Binder variants against a Micromonosporaceae anti-sigma factor antagonist

An arginine stood out from a loop of the target, an anti-sigma factor antagonist from Micromonosporaceae, beside a largely nonpolar helical surface. All complexes described here were modelled, and the binding outcomes drawn from them are predictions, not measurements.

Target sequence: MAAAHDDMQPITQEPARQLVEVSVTDPLDTSATPRVRALLDDAAALRPADLVVDMTACTYVDATGIGMLLDVHRKVWRDGGRLTLRNLSPKVARTLQLARVDRVLHVTGTAVGPANASS

Starting design, a 92-residue minibinder: GPEERRARLRRSYDPLEGVADEYQDPEIEFVLIAASLVTGSVDQFELIAEMVARRQGPDFVVRALDELARDMADDPEAQRVLRRQRRRIAAQ

Here is the predicted structure of the unmutated complex.
């Protein structure tokens, strides 16, 4: 039955959506971005509530990598989820700040150790 | 080297001629311009700025370039690149 009943304007919430975490171990540049993109697309297809990109081992990001992250963000957001970048190195964090990526993407946690932090 | 990297980067962006919804969002458009300036080659920055000008209009890009010039006032290389691109976009 097509949603003829008032069309519930709020998007239907899907409870218990999982958190999916992907570790990026390559610099996000032109050569590595296609491989990382495929990995993130596979993660996004699981329709997670939060797709976390762990950048601990990522020492460099360029415009191609940033563009890819924005594309993945759009896919996840359309399914009701959020893309989160975490554990940015100081150099990568400065690059994203100058590009104002934090106005579009959720960026959290500089080096606080996301695993088993007391709170 | 740098020339090969620039060529690969250009191929990455060519298929996206003004179609993606994300590229029409002003915040995302600004981020693409800024990211290409901060991390990309001059060629990549010029390509991205031109693509955004086609989607958002040249006035949007001129304002973005002026904002970036303010943010990067202590970077003479960025100033030269920004000034050149501003003239190119404004002449369209």
């Amino acid at each position: 039955m097509a949603a003829a009943h008032d069309d519930m304007q709020p998007i239907t919430q899907e409870p218990a959506r999982q958190l999916v975490e992907v570790s990026v171990t390559d610099p996000l540049d032109t050569s590595a971005t296609p491989r990382v993109r495929a990995l993130l697309d596979d993660a996004a297809a699981l329709r997670p509530a939060d797709l976390v990109v762990d950048m601990t081992a990522c020492t460099y990001v360029d415009a191609t990598g940033i563009g890819m992250l924005l594309d993945v963000h759009r896919k996840v957001w359309r399914d009701g989820g959020r893309l989160t970048l975490r554990n940015l190195s100081p150099k990568v964090a400065r690059t994203l700040q100058l590009a104002r990526v934090d106005r579009v993407l959720h960026v959290t946690g500089t080096a606080v150790g996301p695993a088993n932090a007391s709170s | 080297g740098p020339e090969e990297r620039r060529a690969r980067l250009r191929r990455s962006y060519d298929p996206l001629e003004g179609v993606a919804d994300e590229y029409q969002d002003p915040e995302i458009e600004f981020v693409l311009i800024a990211a290409s300036l901060v991390t990309g080659s001059v060629d990549q920055f010029e390509l991205i700025a031109e693509m955004v000008a086609r989607r958002q209009g040249p006035d949007f890009v001129v304002r973005a370039l002026d904002e970036l010039a303010r943010d990067m006032a202590d970077d003479p290389e960025a100033q030269r690149v920004l000034r050149r691109q501003r003239r190119r976009i404004a002449a369209q």

That arginine, target R100, formed salt bridges with E67 and D71 of binder helix 4 and lay against binder F30. Along binder helix 2, I28, V31, A34, A35 and V38 covered target A63, I66, T95, L98, A99, V101 and V104. Each trial was made from, and compared with, the best design so far, called the working design. All changes were to the binder.

Trial 1. T39H, in helix 2, had a negative predicted effect. The threonine had rested on target D62 and hydrogen-bonded to target Y60 through its own backbone and to the backbone of target A63. With histidine, the binder could not be placed reliably, possibly because the ring was too bulky for that close fit. T39 stayed.

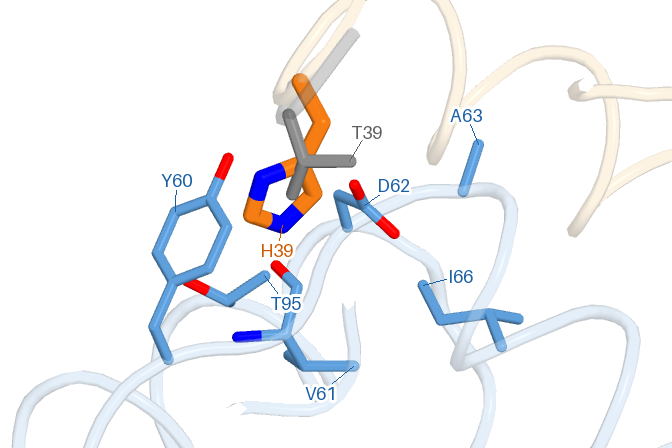
Binder change T39H is shown with the old side chain in gray, the new one in orange, and target Y60, V61, D62, A63, I66 and T95 in blue. Each close-up shows one of several predicted models, with close polar atoms joined by dashes; some don't hold up in repeat predictions, and the text doesn't count them.

Trial 2. E22Y in helix 1 and E27I in helix 2 were together predicted to be neutral. The tyrosine removed a negative charge near target D71 and leaned on target R74, while the isoleucine exchanged a salt bridge to target R103 for packing against target R100 and V104. Binder V19 and Y23 also gained contacts around target L70. Gains and losses may have cancelled, and neither change was kept.

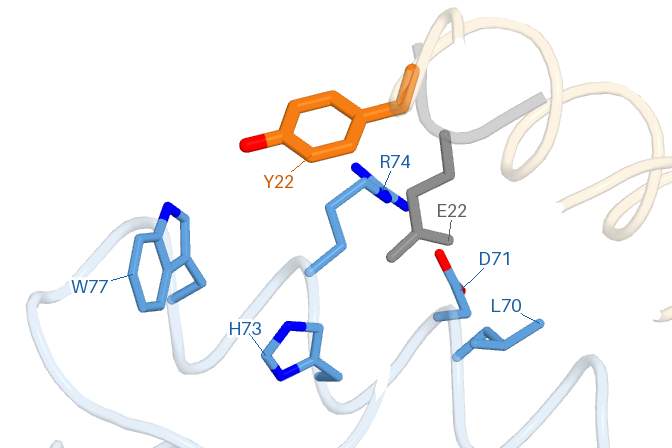
Binder change E22Y is shown with target L70, D71, H73, R74 and W77.

Trial 3. For R5N in helix 1 with E67D in helix 4, the predicted effect was again neutral. Position 5 had no lasting contact in either form, and the shorter acid at 67 still reached target R100, suggesting that this salt bridge tolerated either length. The working design was unchanged.

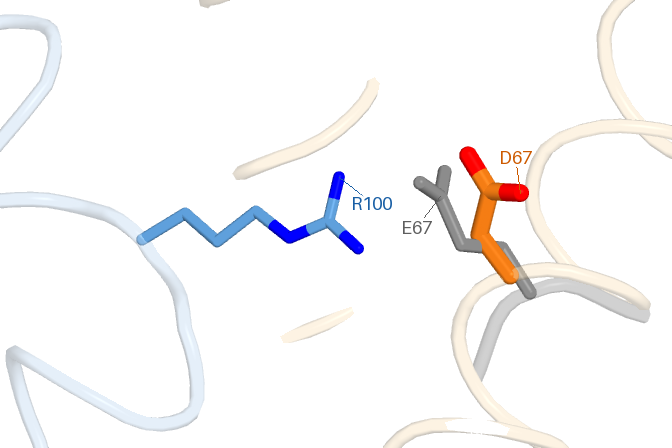
Binder change E67D appears beside target R100.

Trial 4. E22R in helix 1 with L68Q in helix 4 had a positive predicted effect. Where glutamate had faced the like charge of target D71, arginine formed a salt bridge. The glutamine hydrogen-bonded to the backbone of target L98, whereas leucine had made no steady contact. Turning repulsion into attraction was a plausible cause, though this trial did not separate the changes. Both were carried forward.

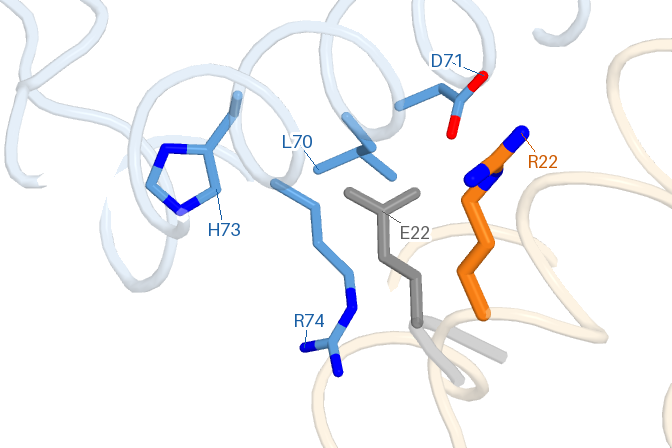
Binder change E22R is drawn with target L70, D71, H73 and R74.

Trial 5. S41Q, in the loop after helix 2, gave a large positive predicted effect. Neither side chain held a steady contact with the target in this comparison. Elsewhere, binder S12 gained a backbone hydrogen bond to target T64 and binder V19 moved from target D71 to L70, while binder L16 and V31 lost packing on target G67 and V101, respectively. These scattered shifts did not clearly explain the gain. Q41 joined the working design.

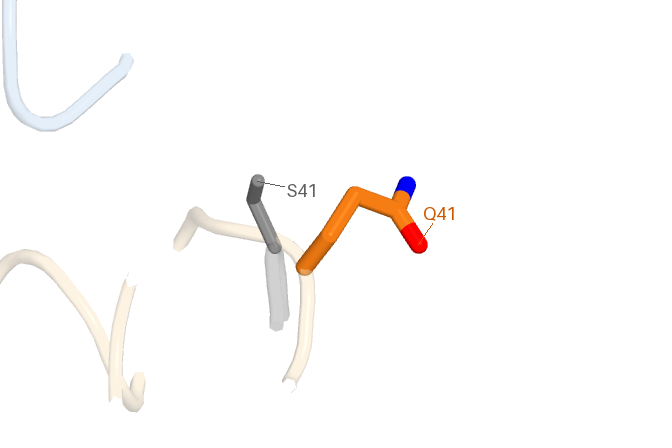
Binder change S41Q is shown with no target residue near enough to draw.

Trial 6. The predicted effect of V19F, in helix 1, was strongly negative. Valine had sat over target G67 and L70, but phenylalanine lay against the charged target residues D71 and R74. Binder S12 and R22 lost their backbone hydrogen bonds, and binder L16 left target A63. The ring probably kept helix 1 from seating closely, and it was not kept.

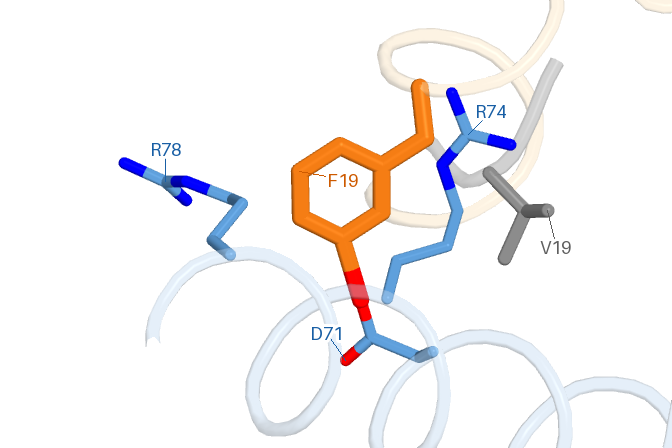
Binder change V19F is shown with target D71, R74 and R78, the old binder laid onto the new pose.

Trial 7. Y23F, in helix 1, had a large negative predicted effect. The ring still packed against target L70 and R74, but the hydrogen bond to the L70 backbone disappeared with the hydroxyl. Binder V19 slid from target L70 to D71, and binder R22 lost its backbone bond to target R74. The hydroxyl seemed to hold this stretch in register, and Y23 remained.

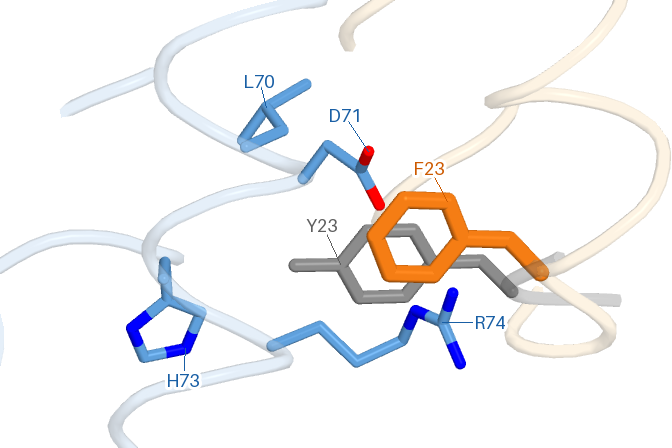
Binder change Y23F appears with target L70, D71, H73 and R74.

Trial 8. Combining S12T in helix 1 with A34V in helix 2 made the predicted effect strongly negative. Position 12 lost its backbone hydrogen bond to target T64, while valine, like alanine, rested on target A99. Both new residues are beta-branched, which can strain a helix or crowd a close contact, but their shares of the loss were unresolved. Both were dropped.

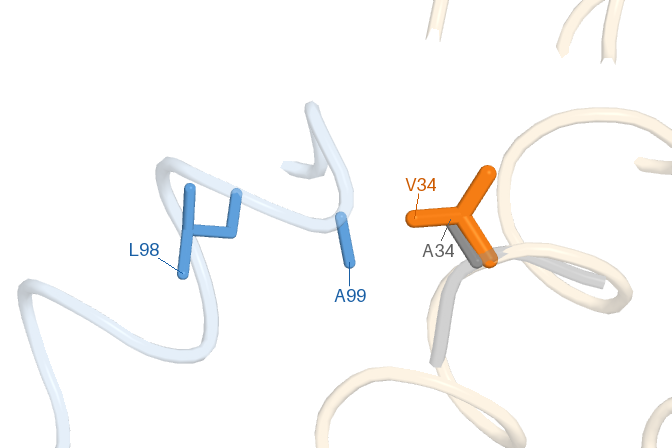
Binder change A34V is drawn beside target L98 and A99.

Trial 9. R22W in helix 1 with Q44R in helix 3 produced a large negative predicted effect. Binder R22 had bridged to target D71 and both packed and hydrogen-bonded with target R74, while binder Q44 had only grazed target A63 and T64. The variant had no dependable modelled placement, so the lost charge pair and added bulk remained only possible causes. The pair was discarded.

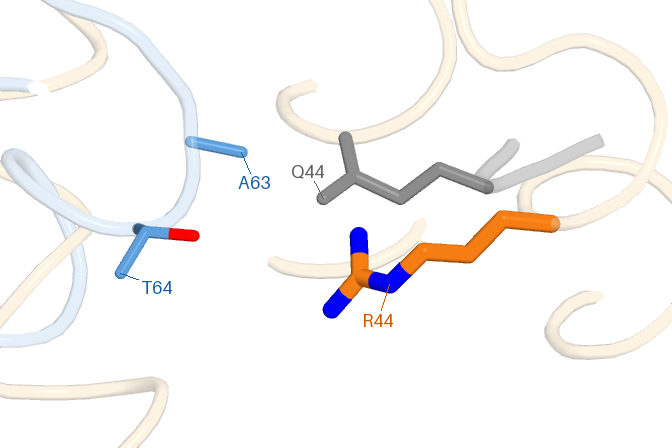
Binder change Q44R is shown with target A63 and T64, the variant laid onto the earlier design's pose.

Trial 10. With R22V in helix 1 and E27R in helix 2, the predicted effect was strongly negative. Valine still touched target R74 but lost the backbone bond to it and the salt bridge to target D71. At 27, packing on target V104 gave way to faint contact with V104 and the like-charged target R103. Helix 1 lost further contacts at binder S12, V19 and Y23. Either change could have contributed, and neither was retained.

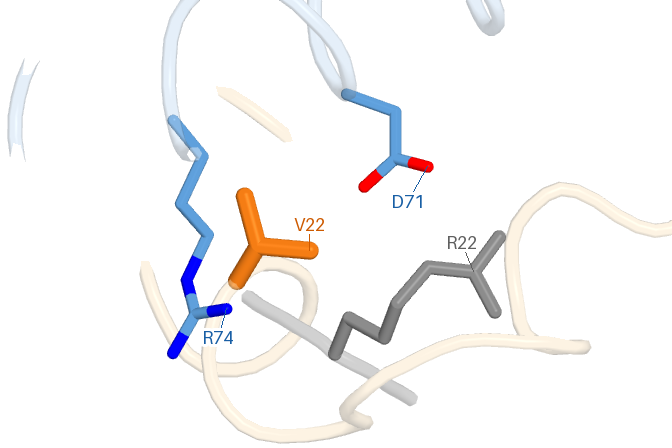
Binder change R22V appears with target D71 and R74.

Trial 11. V19F in helix 1, paired with Q68L in helix 4, had a negative predicted effect. The ring kept contact with target L70 but traded target G67 for D71, and binder S12 and R22 again lost their backbone bonds. Leucine gave up the hydrogen bond to target L98. Given trial 6, the phenylalanine was the likelier cause. The working design stood.

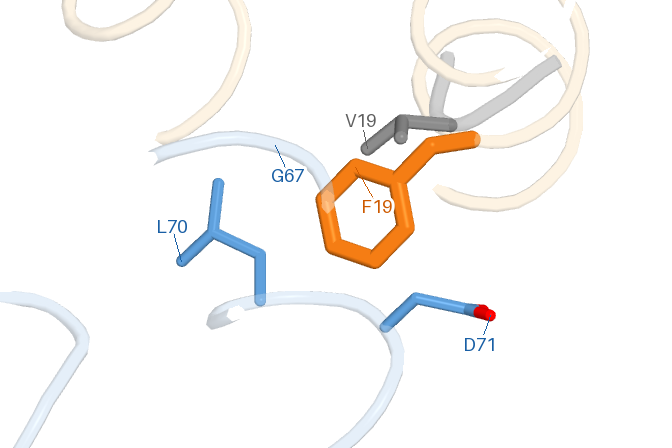
Binder change V19F is drawn with target G67, L70 and D71.

Trial 12. For V31I, in helix 2, the predicted effect was positive. In the working design, valine had only brushed the surrounding target residues, whereas isoleucine packed against target R100, V101 and V104. One extra carbon apparently filled spare room in this mostly nonpolar patch, outweighing the loss of the bond between binder S12 and target T64. I31 was carried forward.

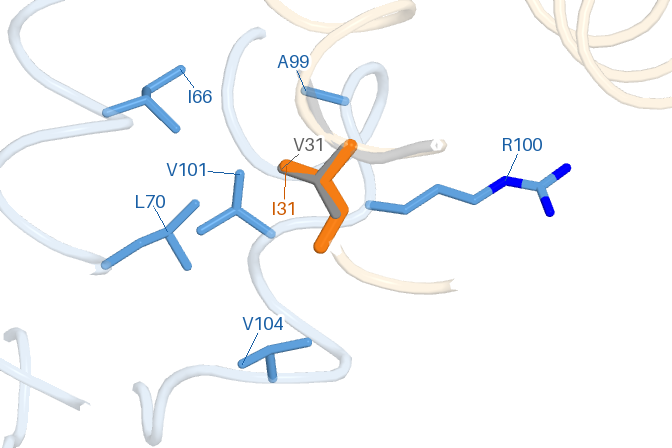
Binder change V31I is shown among target I66, L70, A99, R100, V101 and V104.

Trial 13. R22K, in helix 1, was negative in its predicted effect. Lysine preserved the salt bridge to target D71 and the packing on target R74, but not the backbone hydrogen bond to R74. Positive charge thus seemed to be only part of what arginine supplied, and R22 stayed.

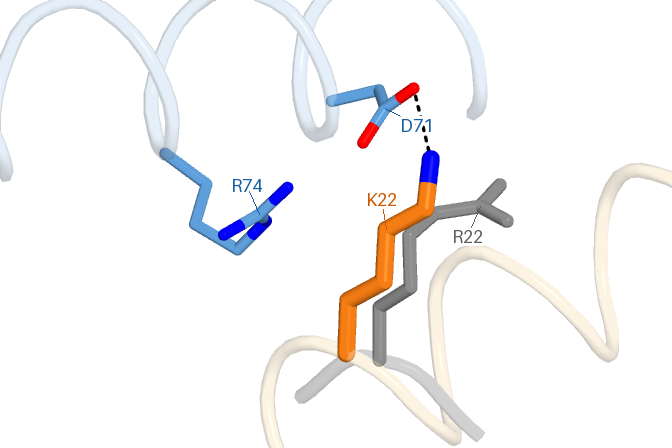
Binder change R22K appears beside target D71 and R74.

Trial 14. R22N, at the same position, had a large negative predicted effect. Asparagine kept the packing and backbone bond with target R74 but lost the salt bridge to target D71. Binder Q68 also lost its hydrogen bond, although binder E27 and Q41 gained contacts with target R103 and D62, respectively. Set beside lysine, this suggested that the salt bridge mattered more than the backbone bond. The change was dropped.

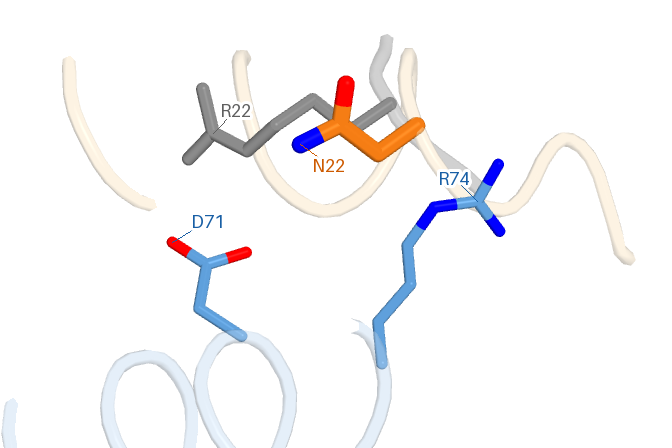
Binder change R22N is drawn with target D71 and R74.

Trial 15. The predicted effect of P15Y, in helix 1, was neutral. Proline had made no lasting contact, while tyrosine hydrogen-bonded to target R37 and D71 and covered target T64, G67 and M68. Binder S12 gained a bond to target T64, and binder V19 came off target L70. The contacts did not explain why this broader footprint brought no benefit. P15 remained.

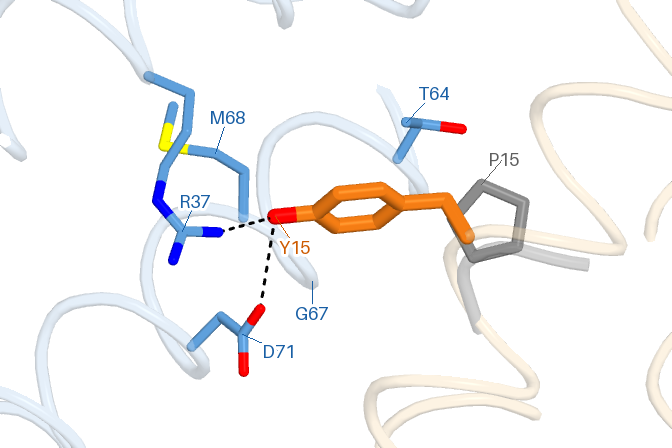
Binder change P15Y is shown with target R37, T64, G67, M68 and D71.

Trial 16. I28H, in helix 2, gave a strongly negative predicted effect. Isoleucine had spanned target L70 and V104, whereas histidine met target L70 and R74, and the binder shifted. Binder Q41 and Q44 found new hydrogen bonds, but binder L16 and V19 lost packing. A polar ring appeared to suit this nonpolar spot poorly, and I28 was retained.

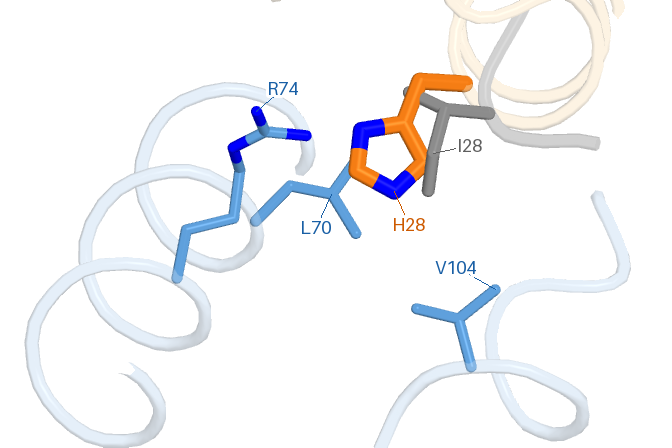
Binder change I28H appears with target L70, R74 and V104.

Trial 17. Q44L in helix 3 and Q68L in helix 4 together had a positive predicted effect. Binder L44 only skimmed target A63, much as glutamine had skimmed target A63 and T64, and binder L68 lost the bond to the target L98 backbone. Binder S12 gained a hydrogen bond to target T30. The contacts offered little explanation, though leucine's preference for helices may have helped. Both changes were kept, which hinted that E22R had driven the gain in trial 4.

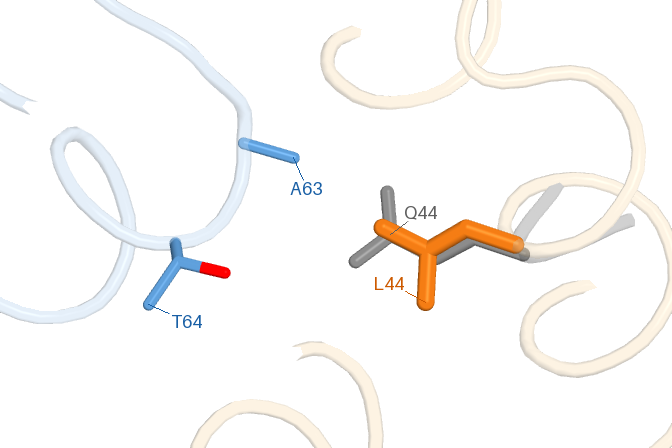
Binder change Q44L is drawn beside target A63 and T64.

Trial 18. P15M in helix 1 with F30R in helix 2 came out neutral in the prediction. Methionine lay across target T64, G67 and M68, where proline had scarcely reached T64. Arginine lost the phenylalanine's contact with target R100, perhaps through charge repulsion. A gain may have masked a loss, and neither change was adopted.

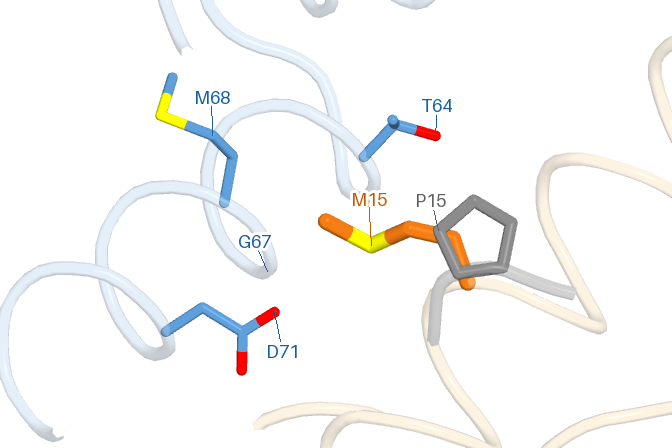
Binder change P15M is shown with target T64, G67, M68 and D71.

Trial 19. R11Q in helix 1 with E27G in helix 2 had a neutral predicted effect. Glutamine settled against target T30, which arginine had only grazed, while glycine gave up the packing on target V104. Binder S12 and P15 gained contacts with target T64, possibly offsetting that loss. The working design was left as it was.

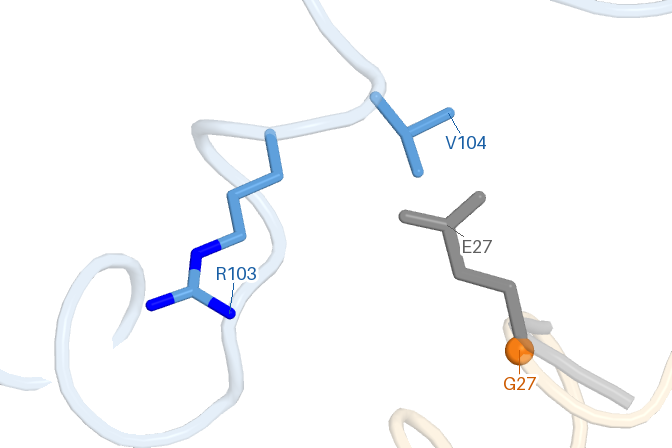
Binder change E27G appears with target R103 and V104.

The best design overall came from trial 17, and its predicted binding ranked far above that of the start. It carried E22R, V31I, S41Q and Q44L, with position 68 back at leucine.

Final sequence: GPEERRARLRRSYDPLEGVADRYQDPEIEFILIAASLVTGQVDLFELIAEMVARRQGPDFVVRALDELARDMADDPEAQRVLRRQRRRIAAQ

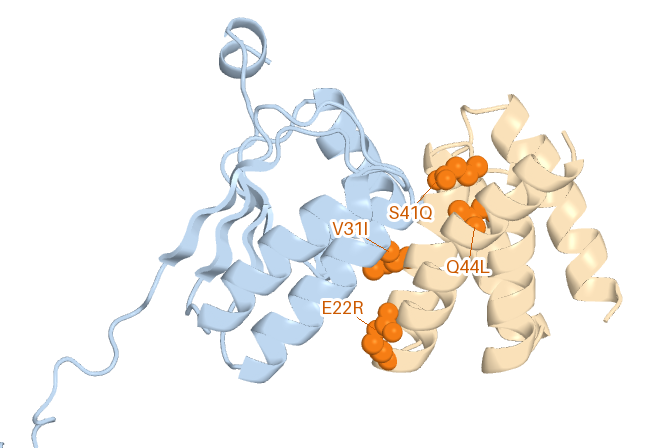
The whole final complex is shown with the target in pale blue, the binder in pale orange, and side chains that differ from the start as orange spheres.

Against this target, the predictions favored a closely fitted nonpolar face on binder helix 2: isoleucines at 28 and 31 over target L70, V101 and V104, followed by the compact binder residues A34, A35, V38 and T39. On helix 1 they favored a small nonpolar residue at 19 over target G67 and L70, arginine at 22 to engage target D71 and R74, and tyrosine at 23 to bond to the target backbone. Glutamine was preferred at binder position 41, and in the final model it lay on target D62 and bonded to the target A63 backbone. Binder F30, E67 and D71 surrounded target R100, though no trial showed them to be essential, and leucines at binder positions 44 and 68 were favored as a pair.

The predictions argued against a bulky ring at binder position 19, histidine at 28 or 39, removing the hydroxyl at 23, replacing the arginine at 22, and adding branched side chains at 12 and 34 together. Extra contacts at binder positions 11 and 15 brought no net predicted gain in the variants tried.